Scientist: The target is a Cro/CI family transcriptional regulator from Acetobacter: MARNRDTKRPPCVQAAINQAGGVLALAKIVGVTPQAVSQWRIVPAHHVHTLSEALKLPLCELLPKRTPAQERA

The starting antibody Fv, numbered sequentially along each chain, is: VH: QVQLVESGGGLVKPGGSLRLSCVSSGFTISSYGISWVRQAPGGGLEWVANIYTDGGEMYYVDSVKGRFTSSRDNTKNSLFLQLNSLRAEDTGIYYCTRNAVDEMNWGQGTLVTVSS VL: DVVLTQSPLSLPVILGQPASISCRSSQSLLNDLGYNLLNWFQQRPGQSPRRLIYKASSRASGVPERFSGSGSGTDFTLEISRVEAEDVGIYYCMQDLQLPETFGQGTKVEIK

Predicted complex (target, then binder):
């Protein structure tokens, strides 16, 4: 069943999922449930270094970006 | 260097209990998901548990659900697997493993023998 | 549960010859990103398993180029282009598309 997929998954979370090869793959690396990964609004701070190491991604790719409003300030 | 070392195996009678340990070096065990994989005497491998870091529900294969539980001691960089109500079919070598995208680390294993 | 069936279960080989092991899955291992989540492991005598291949065709770090994986969906193959003495052992396929992760029965590779 197709559902209205929540487009709110942040780019940093999606980048981690893509690099790991899927939600389950990412979940197994940091030892959380796949359901928890699916609900992430940010990469949790305590996982950022582990994911940077395990996925070979720069830390900046795993951190939230400033919003357009913040950039104009 | 990443290393994992299992211990706590031994010989027990059916219905008995053992507590397995997984001690890491070269990484912080509390930062990674750890899995337990066992190998039967005939060589078959079975993924038995995924041990979570965030206090979520641990995943156990149906054959061990309700009998195996896990805990952590982060001050000792250790993870434990409590094996209760052991059966002959639980006999095997138990490995703890760490996963990354292109690398997987295994310990040397600890032998559990369940026999009358 | 996903069932993985390996063939052959026993594979005698001659040094320098190619070898091939098949793994068939009871369901597709393709995920929503287009990856086939099948792994190959090697276990040398007296050692712990080590991963050779992940995502059906990607070699893990430190794995010699003579090992290659192929296939998609339900049918997968591990190839050793020229068997060396150190390749003796048991080879397992494993899926990590869904929980519980499951292994094939293993293929024992031995020198004739």
């Amino acid at each position: 069943m197709a559902r209205n997929r929540d487009t709110k998954r942040p780019p940093c979370v999606q980048a981690a999922i893509n690099q790991a090869g899927g939600v389950l793959a990412l979940a197994k690396i940091v030892g959380v449930t796949p359901q928890a990964v699916s609900q992430w609004r940010i990469v949790p701070a305590h996982h950022v270094h582990t994911l940077s190491e395990a996925l070979k991604l720069p830390l900046c790719e795993l951190l939230p970006k400033r919003t357009p409003a913040q950039e104009r300030a | 260097q990443v290393q994992l070392v299992e211990s706590g195996g031994g010989l027990v009678k059916p219905g008995g209990s053992l507590r397995l340990s997984c001690v890491s070096s070269g990484f912080t065990i509390s930062s990674y998901g750890i899995s337990w994989v066992r190998q039967a005497p005939g060589g078959g491998l079975e993924w038995v548990a995924n041990i979570y870091t965030d206090g979520g529900e641990m995943y156990y294969v149906d054959s061990v659900k309700g009998r195996f539980t896990s805990s952590r001691d982060n001050t000792k960089n250790s993870l434990f697997l409590q094996l209760n109500s052991l059966r002959a079919e639980d006999t095997g070598i138990y490995y703890c493993t760490r996963n990354a995208v292109d690398e997987m680390n295994w310990g040397q294993g600890t032998l559990v023998t369940v026999s009358s | 549960d996903v069932v993985l069936t390996q063939s052959p279960l026993s594979l005698p080989v001659i040094l320098g010859q190619p070898a091939s092991i098949s793994c068939r899955s009871s369901q597709s291992l393709l995920n929503d990103l287009g990856y086939n989540l099948l792994n190959w492991f090697q276990q040398r005598p007296g050692q712990s398993p080590r991963r050779l291949i992940y995502k059906a065709s990607s070699r893990a770090s430190g794995v010699p180029e003579r090992f290659s994986g192929s296939g998609s969906g339900t049918d997968f193959t591990l190839e050793i282009s020229r068997v060396e003495a150190e390749d003796v052992g048991i080879y397992y396929c494993m899926q990590d598309l869904q929980l519980p992760e499951t292994f094939g029965q293993g293929t024992k590779v031995e020198i004739k």

Colleague: Every structure and every effect on binding here is a computed prediction, not a measurement.

Scientist: The first step combines VH Ser31Gly and Tyr52Lys with VL Leu33Val and Glu101Val. What happens?

Colleague: Computed binding goes down sharply, with no reliable placement of the antibody. In the starting design, VH Tyr52 lies against target Gly31, Val32 and Thr33, and VL Glu101 forms a salt bridge with target Lys28. Losing a broad ring and a charge pair could both hurt.

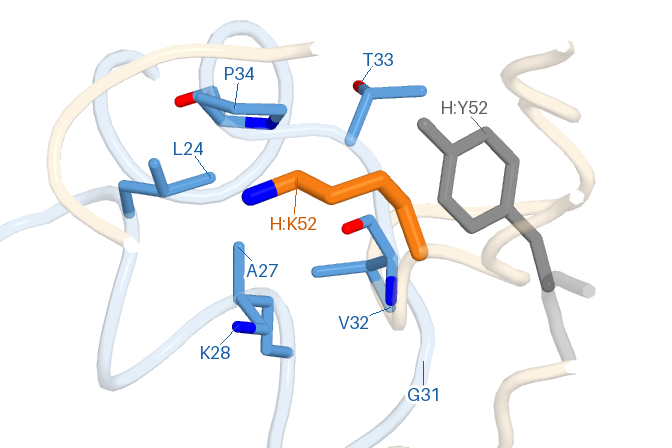
VH Tyr52Lys is overlaid on the earlier pose near target Gly31, Val32 and Thr33, with the old side chain gray, the new orange and target residues blue. The close-ups each come from a single predicted structure, whose polar contacts are dashed; the discussion ignores those that don't recur across predictions.

Scientist: What about VH Asp102Asn with VL Leu33Phe, Tyr35Phe and Glu101Thr?

Colleague: Computed binding goes far down, leaving no dependable pose. Two acids disappear together: VH Asp102, paired with target Lys56, and VL Glu101, paired with target Lys28. Neutral replacements cannot form those salt bridges, though the two phenylalanines may also matter.

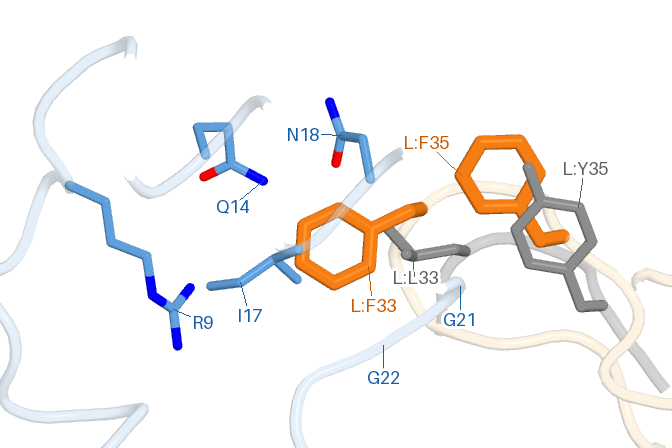
VL Leu33Phe and Tyr35Phe appear with target Ile17, Asn18 and Gly21.

Scientist: And VH Tyr52Phe with Ala100Leu?

Colleague: Computed binding goes up, making this the running best. VH Phe52 covers the same target stretch, Gly31 to Thr33, so the hydroxyl seems dispensable. VH Leu100 only grazes target Ala54, where alanine sat snugly, and VH Val101 leaves target Leu55. These contacts don't explain the gain.

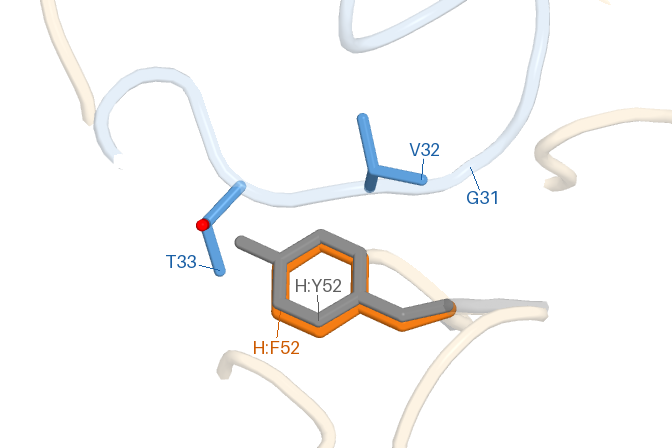
VH Tyr52Phe is shown beside target Gly31, Val32 and Thr33.

Scientist: From there, what do VH Gly33Leu and Val101Ser do?

Colleague: They send computed binding steeply down, and the pose becomes uncertain. The backbone of VH Gly33, in CDR-H1, hydrogen-bonds to that of target Ile29, an approach a side chain might crowd. Serine also removes VH Val101's nonpolar contact with target Ala20.

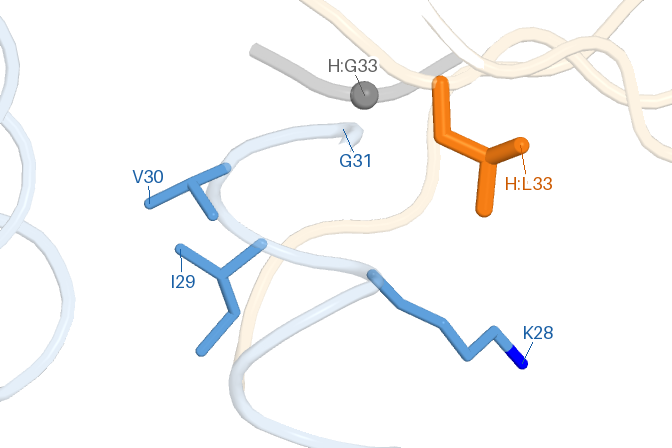
VH Gly33Leu is drawn with target Lys28 through Gly31.

Scientist: Next come VH Thr53Asn and Asp102Lys, plus VL Leu37Arg and Ser58Asn.

Colleague: Computed binding goes up, and all four join the running best. VL Leu37 only brushed target Gly21, whereas the longer arginine donates hydrogen bonds to the backbone of target Ala20 and Gly21. VH Asn50 also gains a hydrogen bond to target Lys28. These plausibly outweigh the lost salt bridge at VH 102 and the lost side-chain bonds at VH 53, which keeps its backbone bond to target Gly31. VL 58 has no stable contact either way.

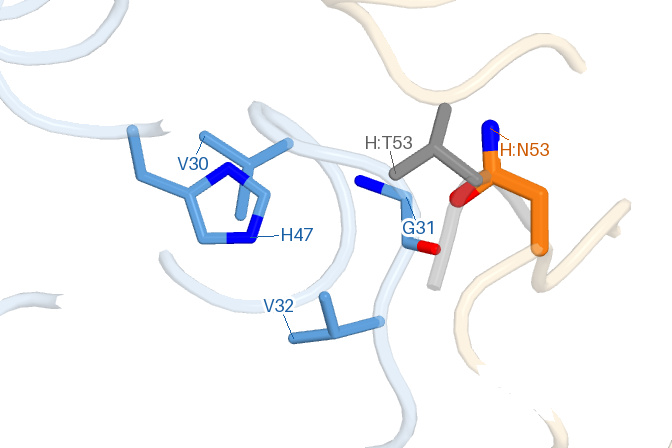
VH Thr53Asn is shown with target Val30, Gly31, Val32 and His47.

Scientist: How about VH Asn50Gly, Asn53His and Asn99His with VL Glu101Asp?

Colleague: The result is a large drop in computed binding, without a trustworthy pose. Three of these sites neighbor target Lys28: VH 50 loses its hydrogen-bonding side chain, VH 99 grows bulkier, and the acid at VL 101 gets shorter. Disturbing that cluster is one possible cause.

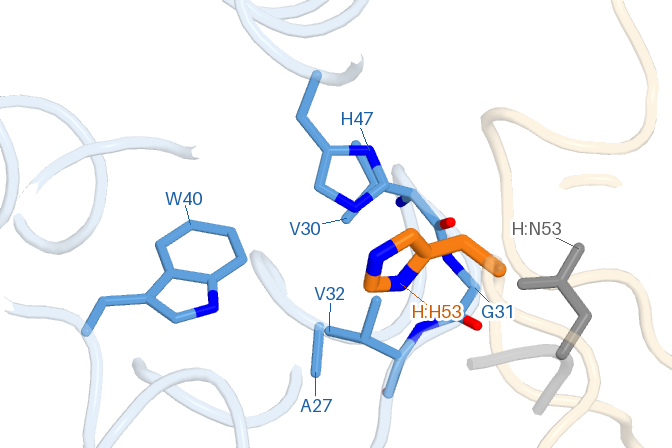
VH Asn53His is laid onto the earlier pose near target Val30, Gly31 and Val32.

Scientist: Suppose VL Glu101Asp is paired with VH Tyr32Phe instead?

Colleague: Computed binding goes down. VH Phe32 still rests on target Thr50 but lacks the hydroxyl that bonded to target Glu53. VL Asp101 keeps the salt bridge to target Lys28 but no longer packs against it, and VH Asn50's bond to that lysine goes too. Either substitution could be responsible.

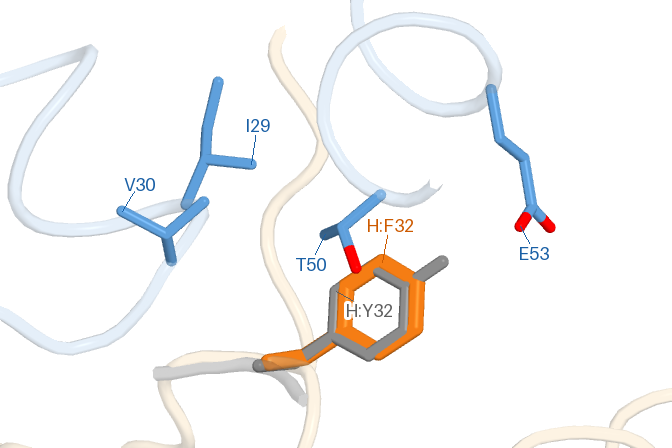
VH Tyr32Phe appears with target Thr50 and Glu53.

Scientist: What follows from VH Tyr32Ala and Leu100His?

Colleague: Down goes computed binding, by a wide margin. VH Ala32 gives up both target Thr50 and Glu53. VH His100 settles against target Ala54 and VL Asp96 gains a salt bridge with target Lys28, but these apparently cannot make up for the missing ring.

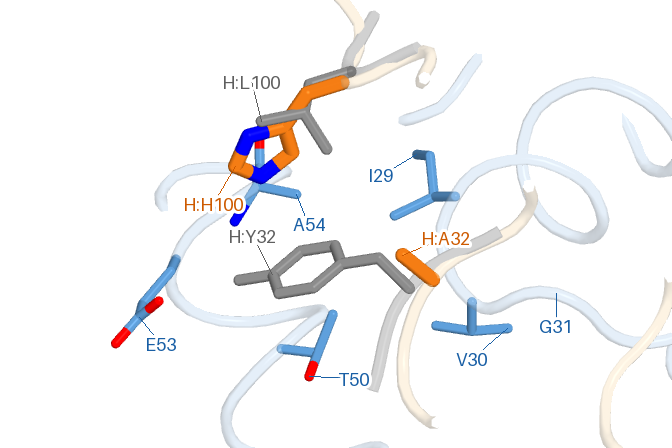
VH Tyr32Ala and Leu100His are drawn with target Ile29, Thr50, Glu53 and Ala54.

Scientist: And VH Ser31Arg with Asn53Thr?

Colleague: Computed binding stays about level, so the running best stands. VH Arg31 skims the target just as serine does. VH Thr53 restores bonds to the backbone of target Val30 and Gly31, while VH Asn50 loses its bond to target Lys28. Threonine and asparagine both seem workable at VH 53.

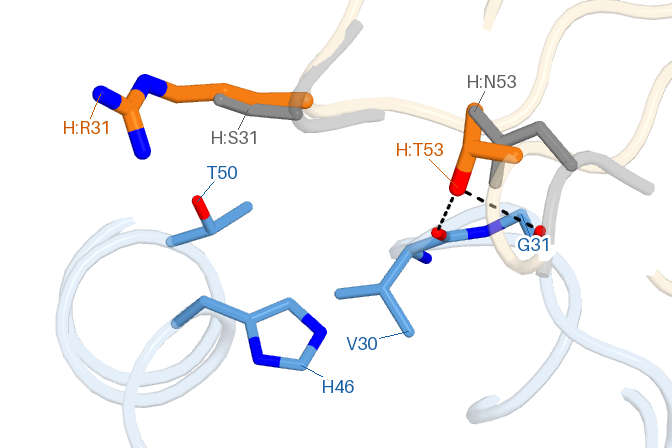
VH Ser31Arg and Asn53Thr are shown with target Val30, Gly31 and Thr50.

Scientist: What does VH Asn99Arg do alongside VL Tyr35Ala?

Colleague: The pair takes computed binding down. Replacing the lightly touching VH Asn99 puts a positive charge near target Lys28, which probably repels it. VL Ala35 also loses most of the ring's contact with target Gly21, and VH Val101 leaves target Ala20.

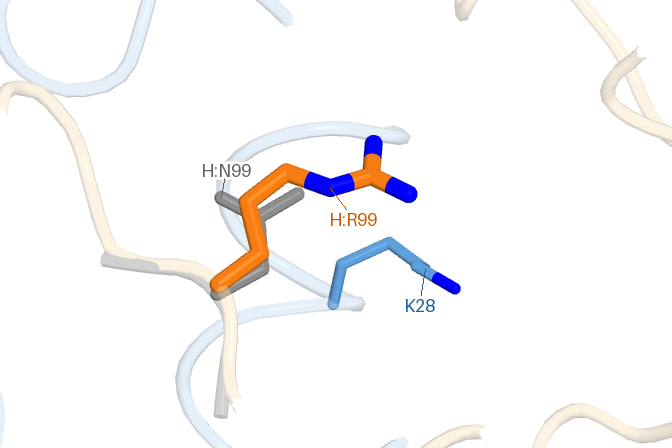
VH Asn99Arg is shown beside target Lys28.

Scientist: Then VH Ser31Pro with Ile51Met?

Colleague: There is little change in computed binding, and neither is kept. VH Pro31 sits more closely on target Thr50, while VH 51 remains marginal to target Gly31. VH Tyr32 loses its hydrogen bond to target Glu53, suggesting that bond is not essential.

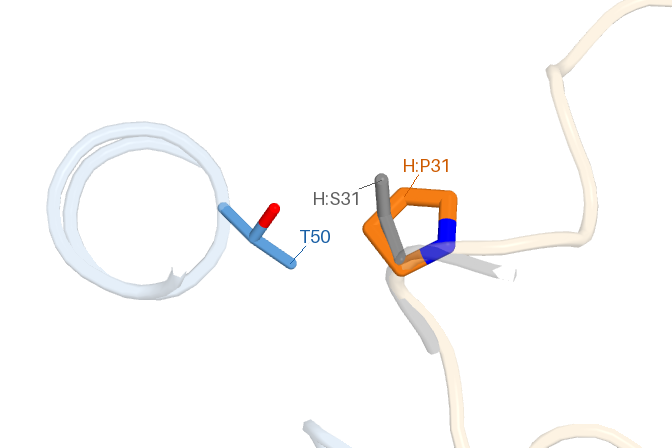
VH Ser31Pro appears next to target Thr50.

Scientist: Now take VH Gly33Glu and Leu100Val with VL Leu33Val and Leu99Ile.

Colleague: Computed binding goes down heavily, and no pose is convincing. In the running best, VL Leu33 rests on target Ile17 and Gly21, and VL Leu99 on target Leu24. Branching nearer the backbone may spoil those fits, and glutamate may crowd VH 33's approach to target Ile29.

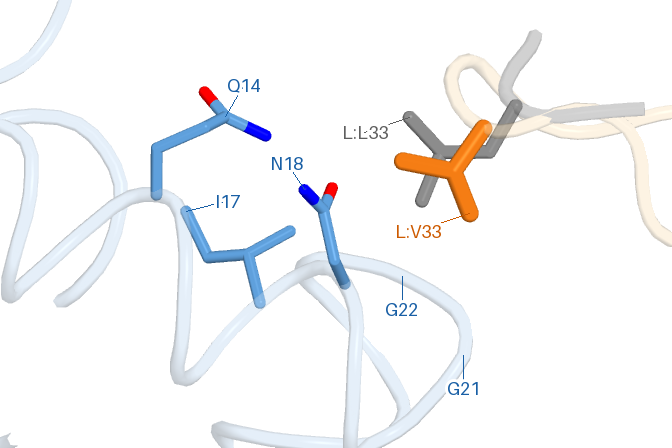
VL Leu33Val is drawn with target Ile17, Asn18 and Gly21.

Scientist: What about VH Gly33Asn and Leu100Tyr?

Colleague: Computed binding ends up far down, with the placement unresolved. Both sites lie near target Ile29, VH Gly33 bonding to its backbone and VH Leu100 grazing it. Enlarging both may overfill that space.

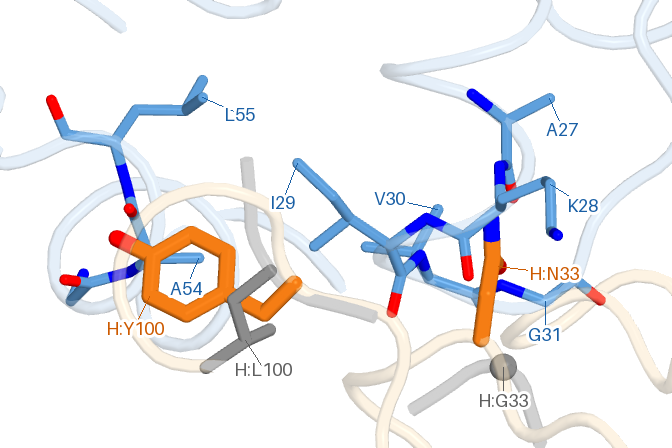
VH Gly33Asn and Leu100Tyr are overlaid on the earlier pose near target Ile29 and Ala54.

Scientist: And VH Asn99Val with VL Ala60Ser?

Colleague: Computed binding goes up, and both enter the running best. VH Asn99 brushed target Lys28 and Ile29, while valine brushes only Ile29; VL 60 stays out of steady contact. A compact nonpolar group may suit that isoleucine, but the contacts don't account for the gain. VH Asn50's bond and VL Glu101's packing with target Lys28 both vanish, as does VH Val101's packing on target Ala20.

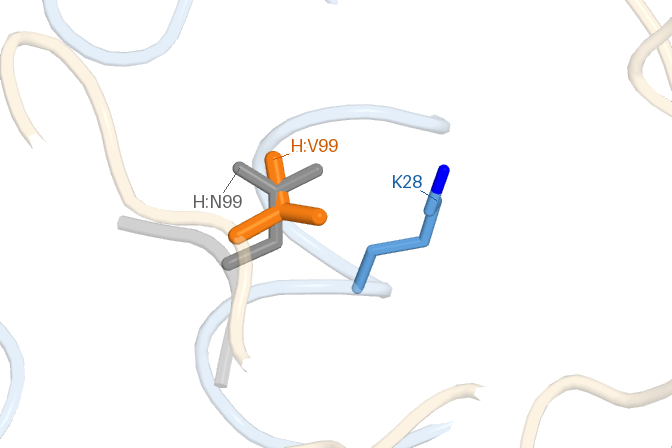
VH Asn99Val is shown near target Lys28.

Scientist: How do VH Gly33Arg and VL Leu99Val fare?

Colleague: Computed binding goes a long way down, with no credible pose. Arginine brings bulk and positive charge to the backbone contact with target Ile29, right beside target Lys28. The shorter VL Val99 might also fall short of target Leu24.

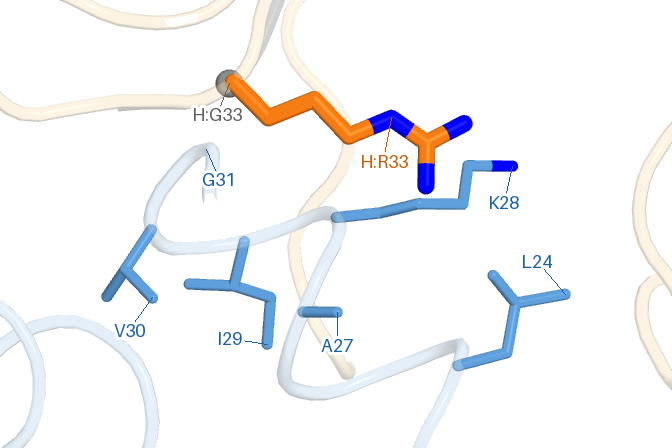
VH Gly33Arg is laid onto the earlier pose near target Lys28, Ile29 and Gly31.

Scientist: What of VH Gly33Tyr and Val99Ala with VL Leu33Val and Gln98Leu?

Colleague: Computed binding goes down greatly. Yet VH Tyr33 keeps the backbone bond to target Ile29 and adds packing on target Lys28 and Gly31, and VH Glu103 gains a salt bridge with target Lys56. VL Val33 loosens from target Ile17 and Gly21, while VH 99 and VL 98 remain marginal. The contacts give no clear cause, and added contacts need not improve the prediction.

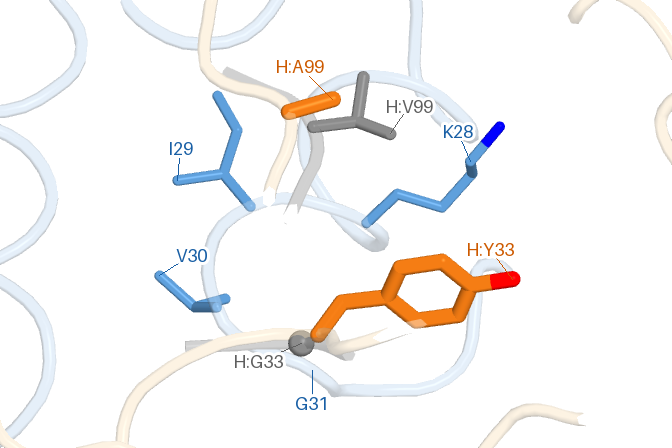
VH Gly33Tyr and Val99Ala appear with target Lys28 through Gly31.

Scientist: And VH Tyr32Leu with Gly33Val?

Colleague: These bring computed binding sharply down. VH Leu32 lies on target Ile29 instead of Thr50, and VH 33's backbone bond moves from target Ile29 to Lys28. The loop seems to slip out of register.

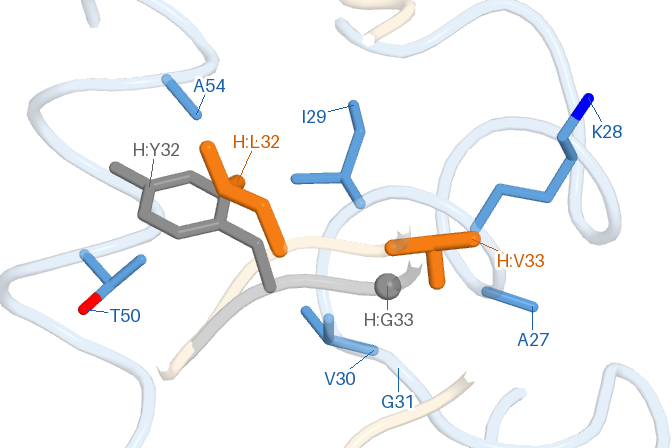
VH Tyr32Leu and Gly33Val are drawn with target Lys28, Ile29, Gly31 and Thr50.

Scientist: Which design is best overall?

Colleague: The one carrying VH Tyr52Phe, Thr53Asn, Asn99Val, Ala100Leu and Asp102Lys with VL Leu37Arg, Ser58Asn and Ala60Ser. Its computed binding is far above the start, and its interface is confidently predicted.

Its sequences are: VH: QVQLVESGGGLVKPGGSLRLSCVSSGFTISSYGISWVRQAPGGGLEWVANIFNDGGEMYYVDSVKGRFTSSRDNTKNSLFLQLNSLRAEDTGIYYCTRVLVKEMNWGQGTLVTVSS VL: DVVLTQSPLSLPVILGQPASISCRSSQSLLNDLGYNRLNWFQQRPGQSPRRLIYKASNRSSGVPERFSGSGSGTDFTLEISRVEAEDVGIYYCMQDLQLPETFGQGTKVEIK

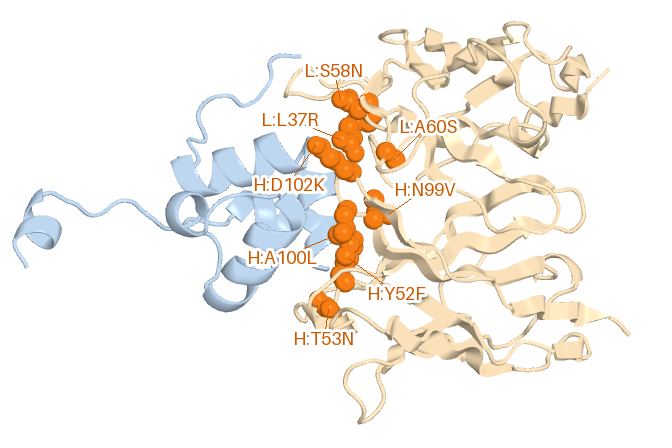
The final complex shows the target in pale blue and the binder in pale orange, with side chains that differ from the start as orange spheres.

Scientist: So what does this target want from a binder?

Colleague: The predictions favor a close fit to its backbone. VH Gly33 and Asn53 bond to the main chain of target Ile29 and Gly31, and VL Asn31 and Arg37 donate hydrogen bonds to that of target Gly21. Aromatic rings supply packing: VH Tyr32 on target Thr50, VH Phe52 on target Gly31 to Thr33, and VL Tyr35 on target Gly21. Leucines at VL 33 and 99 meet target Ile17 and Leu24, and VL Glu101 balances target Lys28. VH 31 appears tolerant.

They disfavor any tested side chain at VH 33, removing the ring at VH 32, shortening or neutralizing VL Glu101, and placing positive charge beside target Lys28. Since every step combines substitutions, these are inferences from patterns, with the most repeated support for keeping glycine at VH 33.